Mutating a Minibinder Against Cas2

The target was the CRISPR-associated endonuclease Cas2 from a Micrarchaeota archaeon.

Target sequence: MQILYLYDIKARNKREFNRVKRSFYYHLNKLALKRSSFRTKSALLIDGTKEQLLDAFFKRFGNKVEVYKVVAKSVEMF

Starting binder sequence: SIKRLEITLDDDKDKLTITLDPDDIELLMKVIKFLKRKIRRISASEKSGKSGYDFDSESDARELRFLQAILRALERALRRLRRSN

Predicted structure:
């Protein structure tokens, strides 16, 4: 199972954006994720075993980071 | 009815399957709005006439292509759900 996190830093102005961005990437880099997990600057593709780790990370930022978690599931033909 | 959505992420071997559920239409619309906002912001940044040193056009172009691909797939899924209902 893989989970795609789509996120965006929310800020009212450029100064706040830069402050949140520095903190966000500082803590994200501490997670030591594989480089392949970073699909783009705003999209992480994570193995499901790390869901709790990433959920806790994103909760740290509250309303300063908007995040959507997309769980990949297999479906049969309809 | 639940429909399979496959998204190719940067190479042909990676597939992301998103399961769509009628109760998830509201969530799907929220993700679509989120993607549109982000795409507009990145596009506006590219057109702002920056000094050039803080702008990474290749990285931003990759992100736009990725987000647009997801957006198009989600919009197609939404239209199919509404037509079948």
């Amino acid at each position: 199972m893989q989970i795609l996190y789509l996120y965006d830093i929310k800020a009212r102005n450029k100064r706040e954006f830069n402050r949140v961005k520095r903190s966000f990437y500082y803590h994200l880099n501490k997670l030591a994720l594989k480089r392949s997990s970073f699909r783009t600057k705003s999209a992480l593709l994570i193995d499901g075993t790390k869901e709790q780790l990433l959920d806790a990370f994103f909760k740290r930022f509250g309303n300063k980071v908007e995040v959507y978690k997309v769980v990949a599931k297999s479906v049969e033909m309809f | 009815s639940i429909k399979r959505l496959e998204i190719t992420l940067d190479d042909d071997k990676d597939k992301l399957t998103i399961t769509l559920d009628p109760d998830d239409i509201e969530l799907l619309m929220k993700v679509i709005k989120f993607l549109k906002r982000k795409i507009r912001r990145i596009s506006a940044s590219e057109k702002s006439g920056k000094s050039g040193y803080d702008f990474d056009s290749e990285s931003d172009a990759r992100e736009l292509r990725f987000l647009q691909a997801i957006l198009r797939a989600l919009e197609r899924a939404l239209r199919r759900l509404r037509r079948s209902n």

All structures and binding effects described here were predicted by models, and experiments might show something different.

The first mutant combined K30A, L35Y and F66W in the binder and was predicted to be severely damaging. Originally, K30 in helix 1 lay against target Y68, L35 grazed target L6, and F66 in helix 2 rested on target T40 and A43. The mutant could not be placed reliably on the target, so any crowding by the larger rings remained conjecture. The starting design stayed as the baseline.

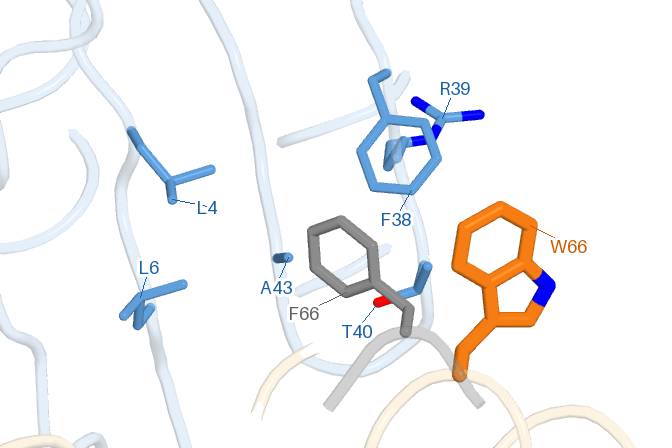
F66W near target L4, R39, T40 and A43, with the old side chain in gray, the new one in orange and target residues in blue. In every panel, a dashed line is a polar contact in that particular model; the text follows the consensus of the predictions, so the two can differ.

D21E was predicted to be tolerated. Neither acidic side chain made lasting contact with the target from this loop, and the mutation was not kept.

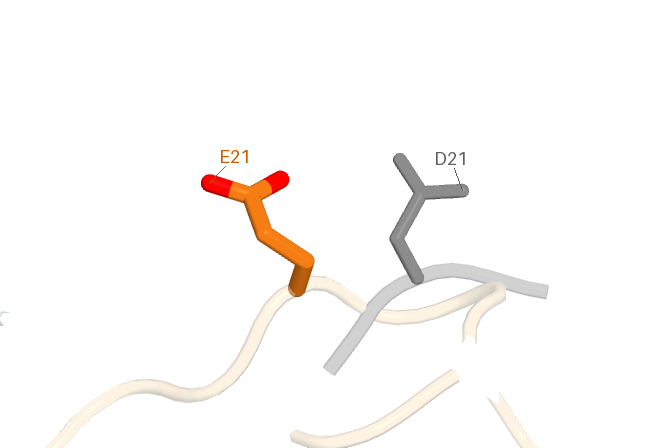
D21E, with no target residue close enough to be drawn.

Together, F34R and R41Q in helix 1 were predicted to be damaging. F34 had contacted target L6, Y7, D8, E66 and Y68, while R41 had formed a salt bridge with target D8. No dependable complex emerged for the mutant; losing the broad aromatic contact, the charge pair or both could have been responsible.

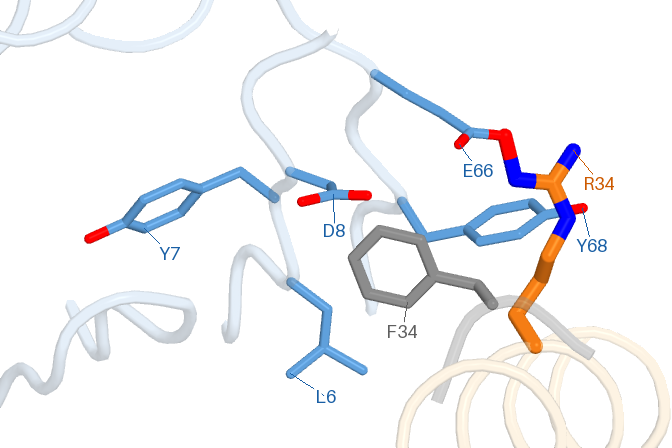
F34R among target L6, Y7, D8, E66 and Y68.

For L16W with K30L, the predicted effect was neutral, and the baseline stood. In strand 2, the tryptophan reached target L45 and V75, whereas leucine had touched target L4. L30 lay against target Y68 as lysine had, suggesting that this contact relied more on a hydrocarbon chain than on a positive charge.

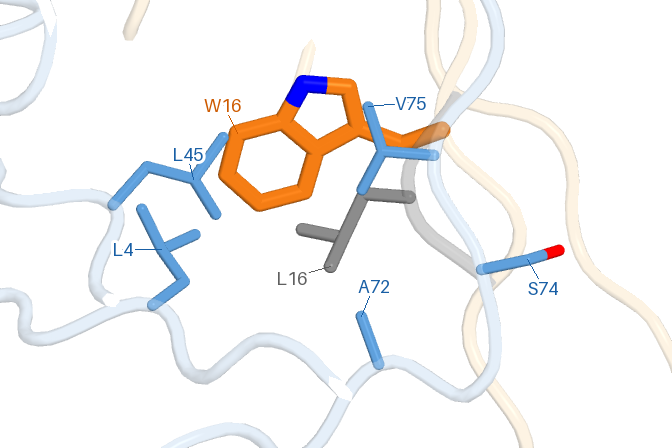
L16W beside target L4, L45 and V75.

L9V, in strand 1, was predicted to be advantageous and became the baseline. Leucine had only brushed target R39, and valine made no persistent contact. Elsewhere, binder K15 gained a backbone hydrogen bond with target V75 and binder T19 settled against target V71, although binder K38 lost its packing against target S42. The smaller residue, whose branched shape suits strands, may have helped indirectly by adjusting how strand 2 met the target.

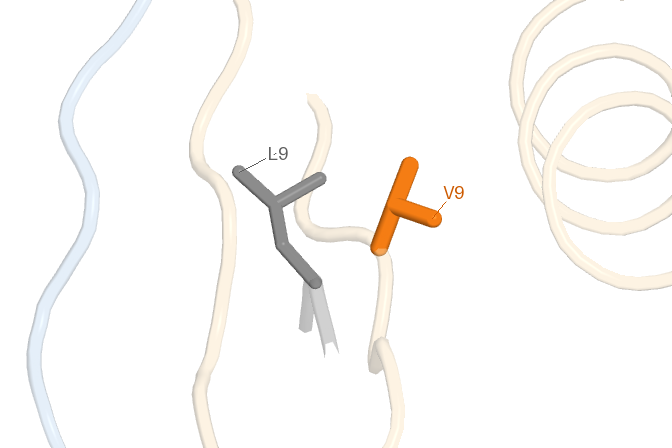
L9V, with the old binder laid onto the new pose and no target residue near enough to be drawn.

Adding K13F, K30R and R37I was predicted to be damaging. In strand 2, F13 leaned on target R39 in place of lysine's marginal contact with target M77, and R30 still met target Y68. I37 in helix 1, however, lost arginine's salt bridge to target E66, and the newly gained contacts of binder K15 and T19 disappeared. These losses plausibly outweighed the added packing.

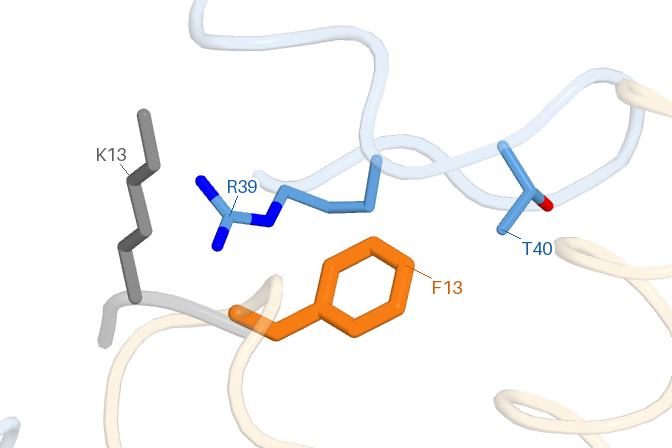
K13F near target R39 and T40, with the old binder laid onto the new pose.

The pair F34I and R37E was predicted to be highly damaging. It removed the ring that spanned target L6 through D8, E66 and Y68, and put a negative charge where arginine had paired with target E66. Poorer packing and repulsion were both reasonable explanations, but there was no trustworthy bound structure in which to check them.

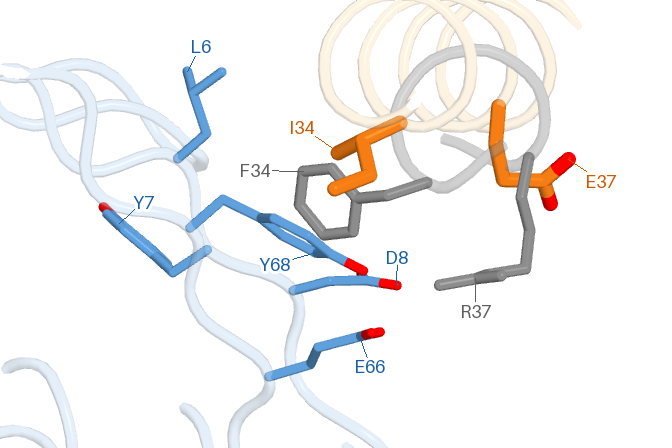
F34I and R37E with target L6, Y7, D8, E66 and Y68.

A mutant carrying L27Y and L67F was predicted to be advantageous, and both mutations entered the baseline. In helix 1, Y27 preserved the contact with target Y68 and added a hydrogen bond to the backbone of target K69, something a leucine side chain cannot do. In helix 2, F67 reached target L6, S42 and A43, where leucine had made no stable contact. Binder K38 and R62 also gained hydrogen bonds to the backbones of target Y7 and R39, respectively. Both rings appeared useful, although neither was tested alone.

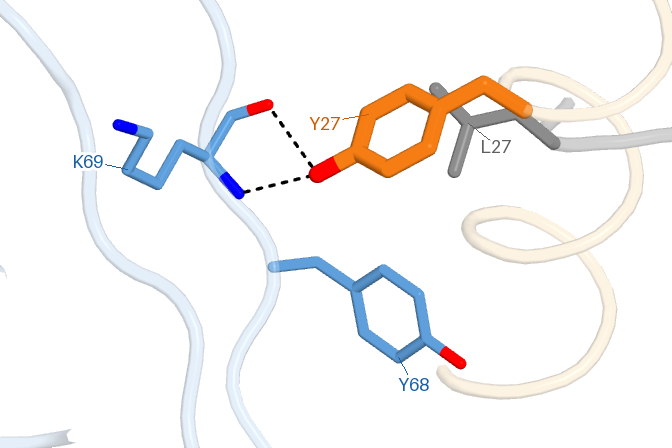
L27Y beside target Y68 and K69.

K13R with K38E was predicted to be damaging. In this baseline, K13 shared a backbone hydrogen bond with target M77, while K38 in helix 1 formed a salt bridge with target D8 and hydrogen bonds with target Y7 and S42. The mutant instead set R13 near target R39 and E38 against target D8, and binder F67 lost contact with target A43. Trading favorable polar contacts for like charges probably accounted for the decline.

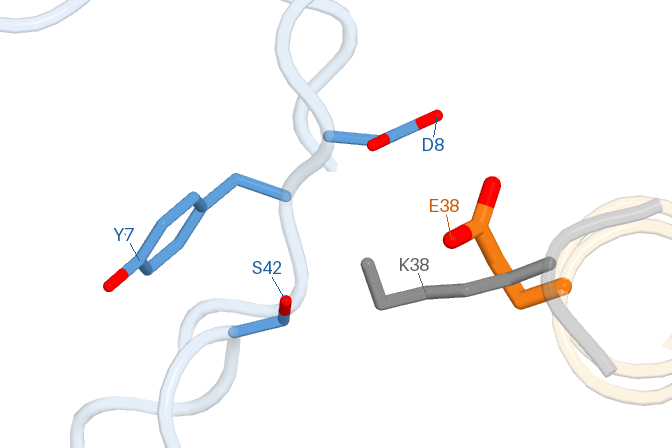
K38E with target Y7, D8 and S42.

The neighboring strand 2 mutations D14Y and K15H were predicted to be damaging. Y14 lay against target R39 and M77 but gave up aspartate's salt bridge to that arginine, and binder R62 lost its hydrogen bond to the same residue. H15 retained the backbone bond with target V75, which made the lost charge pair the likelier cause.

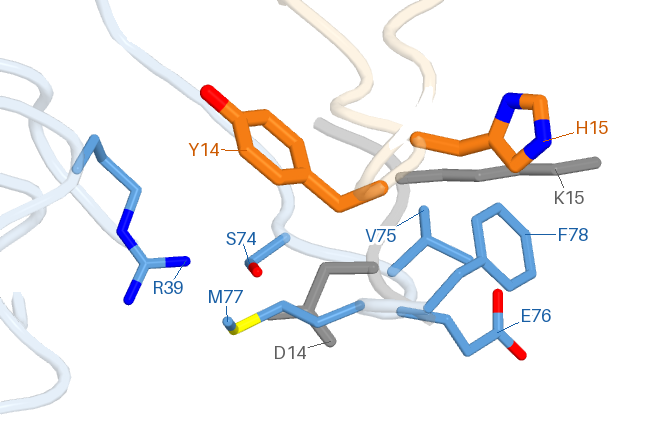
D14Y and K15H near target R39, V75, E76 and M77.

Combining D14S, I18F and R62M also had a damaging predicted effect. S14 replaced the salt bridge to target R39 with a hydrogen bond, and M62 in helix 2 let go of that residue. In strand 2, F18 extended isoleucine's contact with target V70 to target L4, V71 and A72. New interactions appeared, including a salt bridge from binder E6 to target K73, but binder K15 and K38 lost their bonds to the target backbone. The added contacts apparently did not compensate for those displaced.

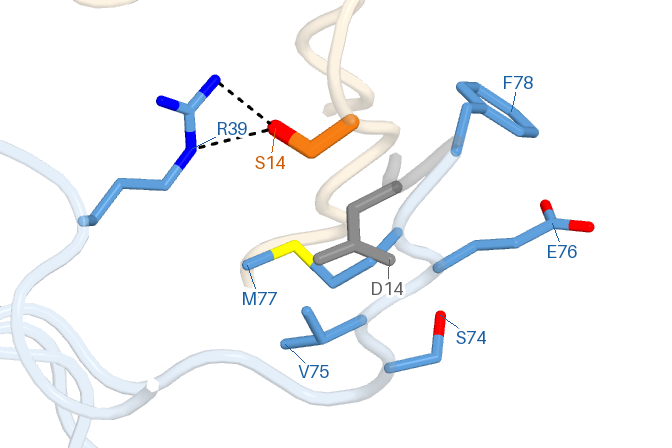
D14S near target R39, E76 and M77.

R62Q and E63S in helix 2 were predicted to be tolerated, but were not retained. Q62 lost the bond to target R39, and S63 touched only target T40, without glutamate's hydrogen bonds to target S42. The salt bridge between binder D60 and target K41 also vanished. New packing of binder F55 against target Y7 and D8 may have offset these losses.

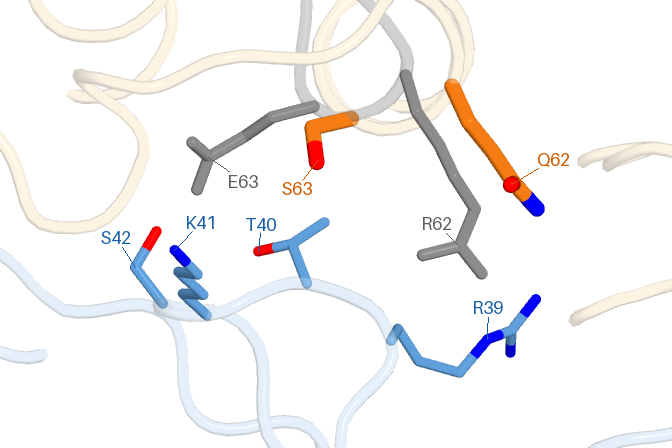
E63S and R62Q alongside target R39, T40, K41 and S42.

The triple mutant L16H, K38E and F66H was predicted to be severely damaging. In the baseline, L16 contacted target L45 and A72, and F66 covered target L4, R39, T40 and A43. Histidine made both positions more polar, while E38 reversed the charge facing target D8. No reliable binding arrangement was found, and the individual effects could not be separated.

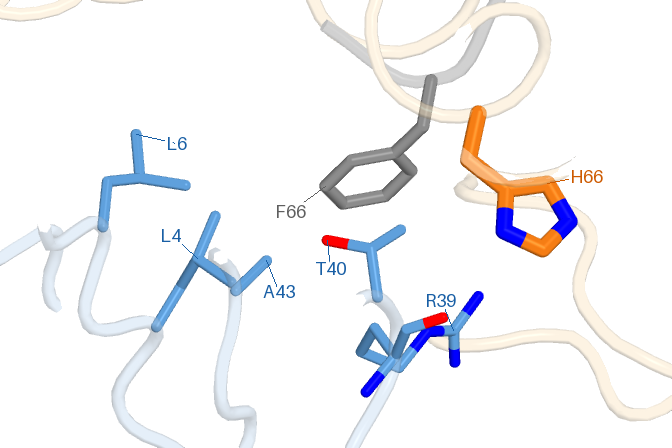
F66H among target L4, L6, R39, T40 and A43.

K3M, D11E and T19I were jointly predicted to be advantageous and were carried into the baseline. Position 3 in strand 1 had no lasting target contact before or after, and the loop mutation D11E removed only a glancing contact with target R39. I19 kept threonine's backbone hydrogen bond and packing with target V71. Isoleucine may have suited that nonpolar neighbor better, but the contacts did not explain the gain.

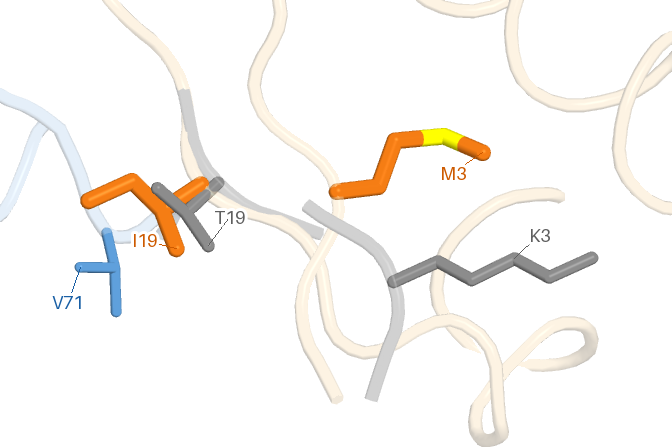
T19I and K3M, shown with target V71.

S51G was predicted to be tolerated and left the baseline unchanged. This loop position lost its backbone hydrogen bond to target K14, suggesting that the bond contributed little.

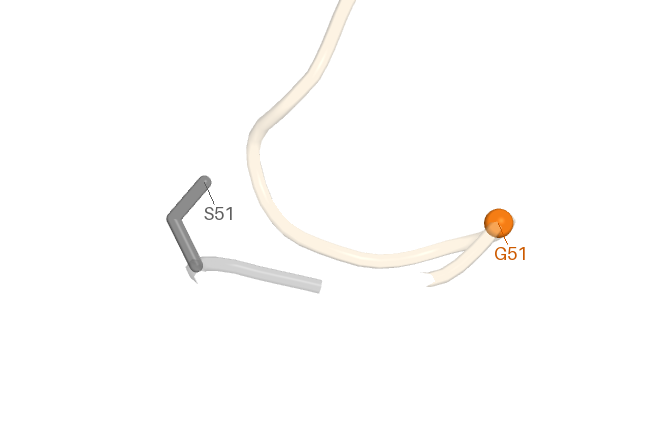
S51G, with the old binder laid onto the new pose and no target residue within drawing range.

With K15S, L16I and P22D, the predicted effect was strongly damaging. S15 kept the backbone bond to target V75 but lost lysine's packing there. L16 had rested on target S74 in this baseline, whereas I16 only skimmed target A72 and K73, and binder F67 lost contact with target L6. Loop position 22 made no steady contact in either form, although removing proline might have loosened the binder's fold. None of these mutations was kept.

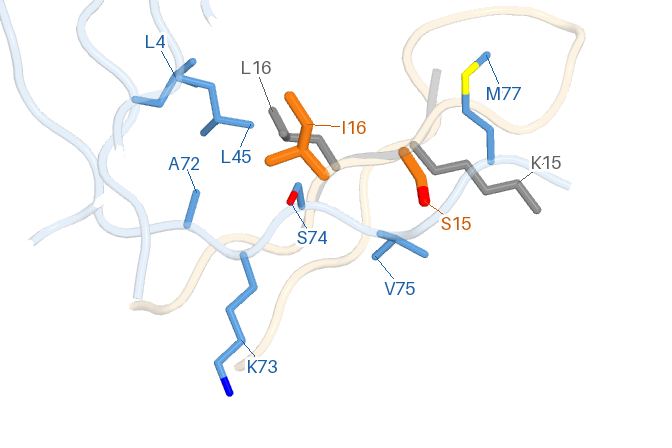
K15S and L16I near target A72, K73, S74 and V75.

The best design therefore carried K3M, L9V, D11E, T19I, L27Y and L67F. It was predicted to be far better than the starting binder, with a confidently modelled interface.

Final binder sequence: SIMRLEITVDEDKDKLTIILDPDDIEYLMKVIKFLKRKIRRISASEKSGKSGYDFDSESDARELRFFQAILRALERALRRLRRSN

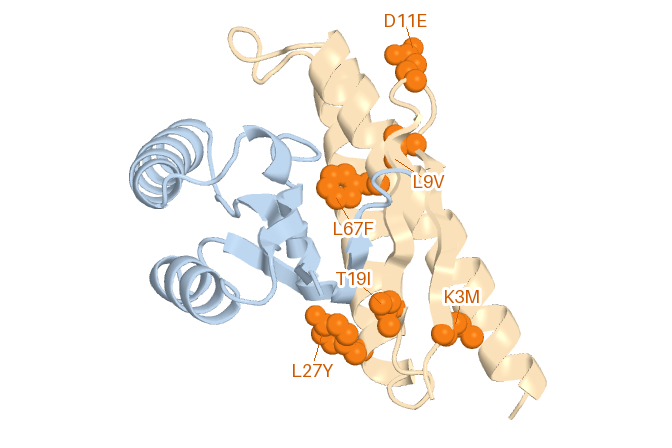
The whole final complex, with the target in pale blue, the binder in pale orange and side chains that differ from the start as orange spheres.

Overall, the predictions favored a binder whose strand 2 paired through the backbones of residues 15, 17 and 19 with target V75, K73 and V71, with valine preferred to leucine at binder position 9. On the helices they favored aromatic side chains: F34 across target L6 through D8 and Y68, Y27 at target Y68 and K69, F66 at target T40 and A43, and F67 at target L6 and S42. Complementary charges surrounded this packing, with binder D14 facing target R39, binder R37 facing target E66, and binder K38 and R41 facing target D8.

The predictions left room for variation at binder positions 21, 51, 62 and 63, and for tryptophan at 16 together with leucine at 30. They disfavored mutants that replaced F34 or F66, removed the salt bridges to target D8, R39 or E66, or reversed the positive charges at binder positions 37 and 38. Because those mutations always came in combinations, the evidence supported this overall pattern more firmly than any single residue's role.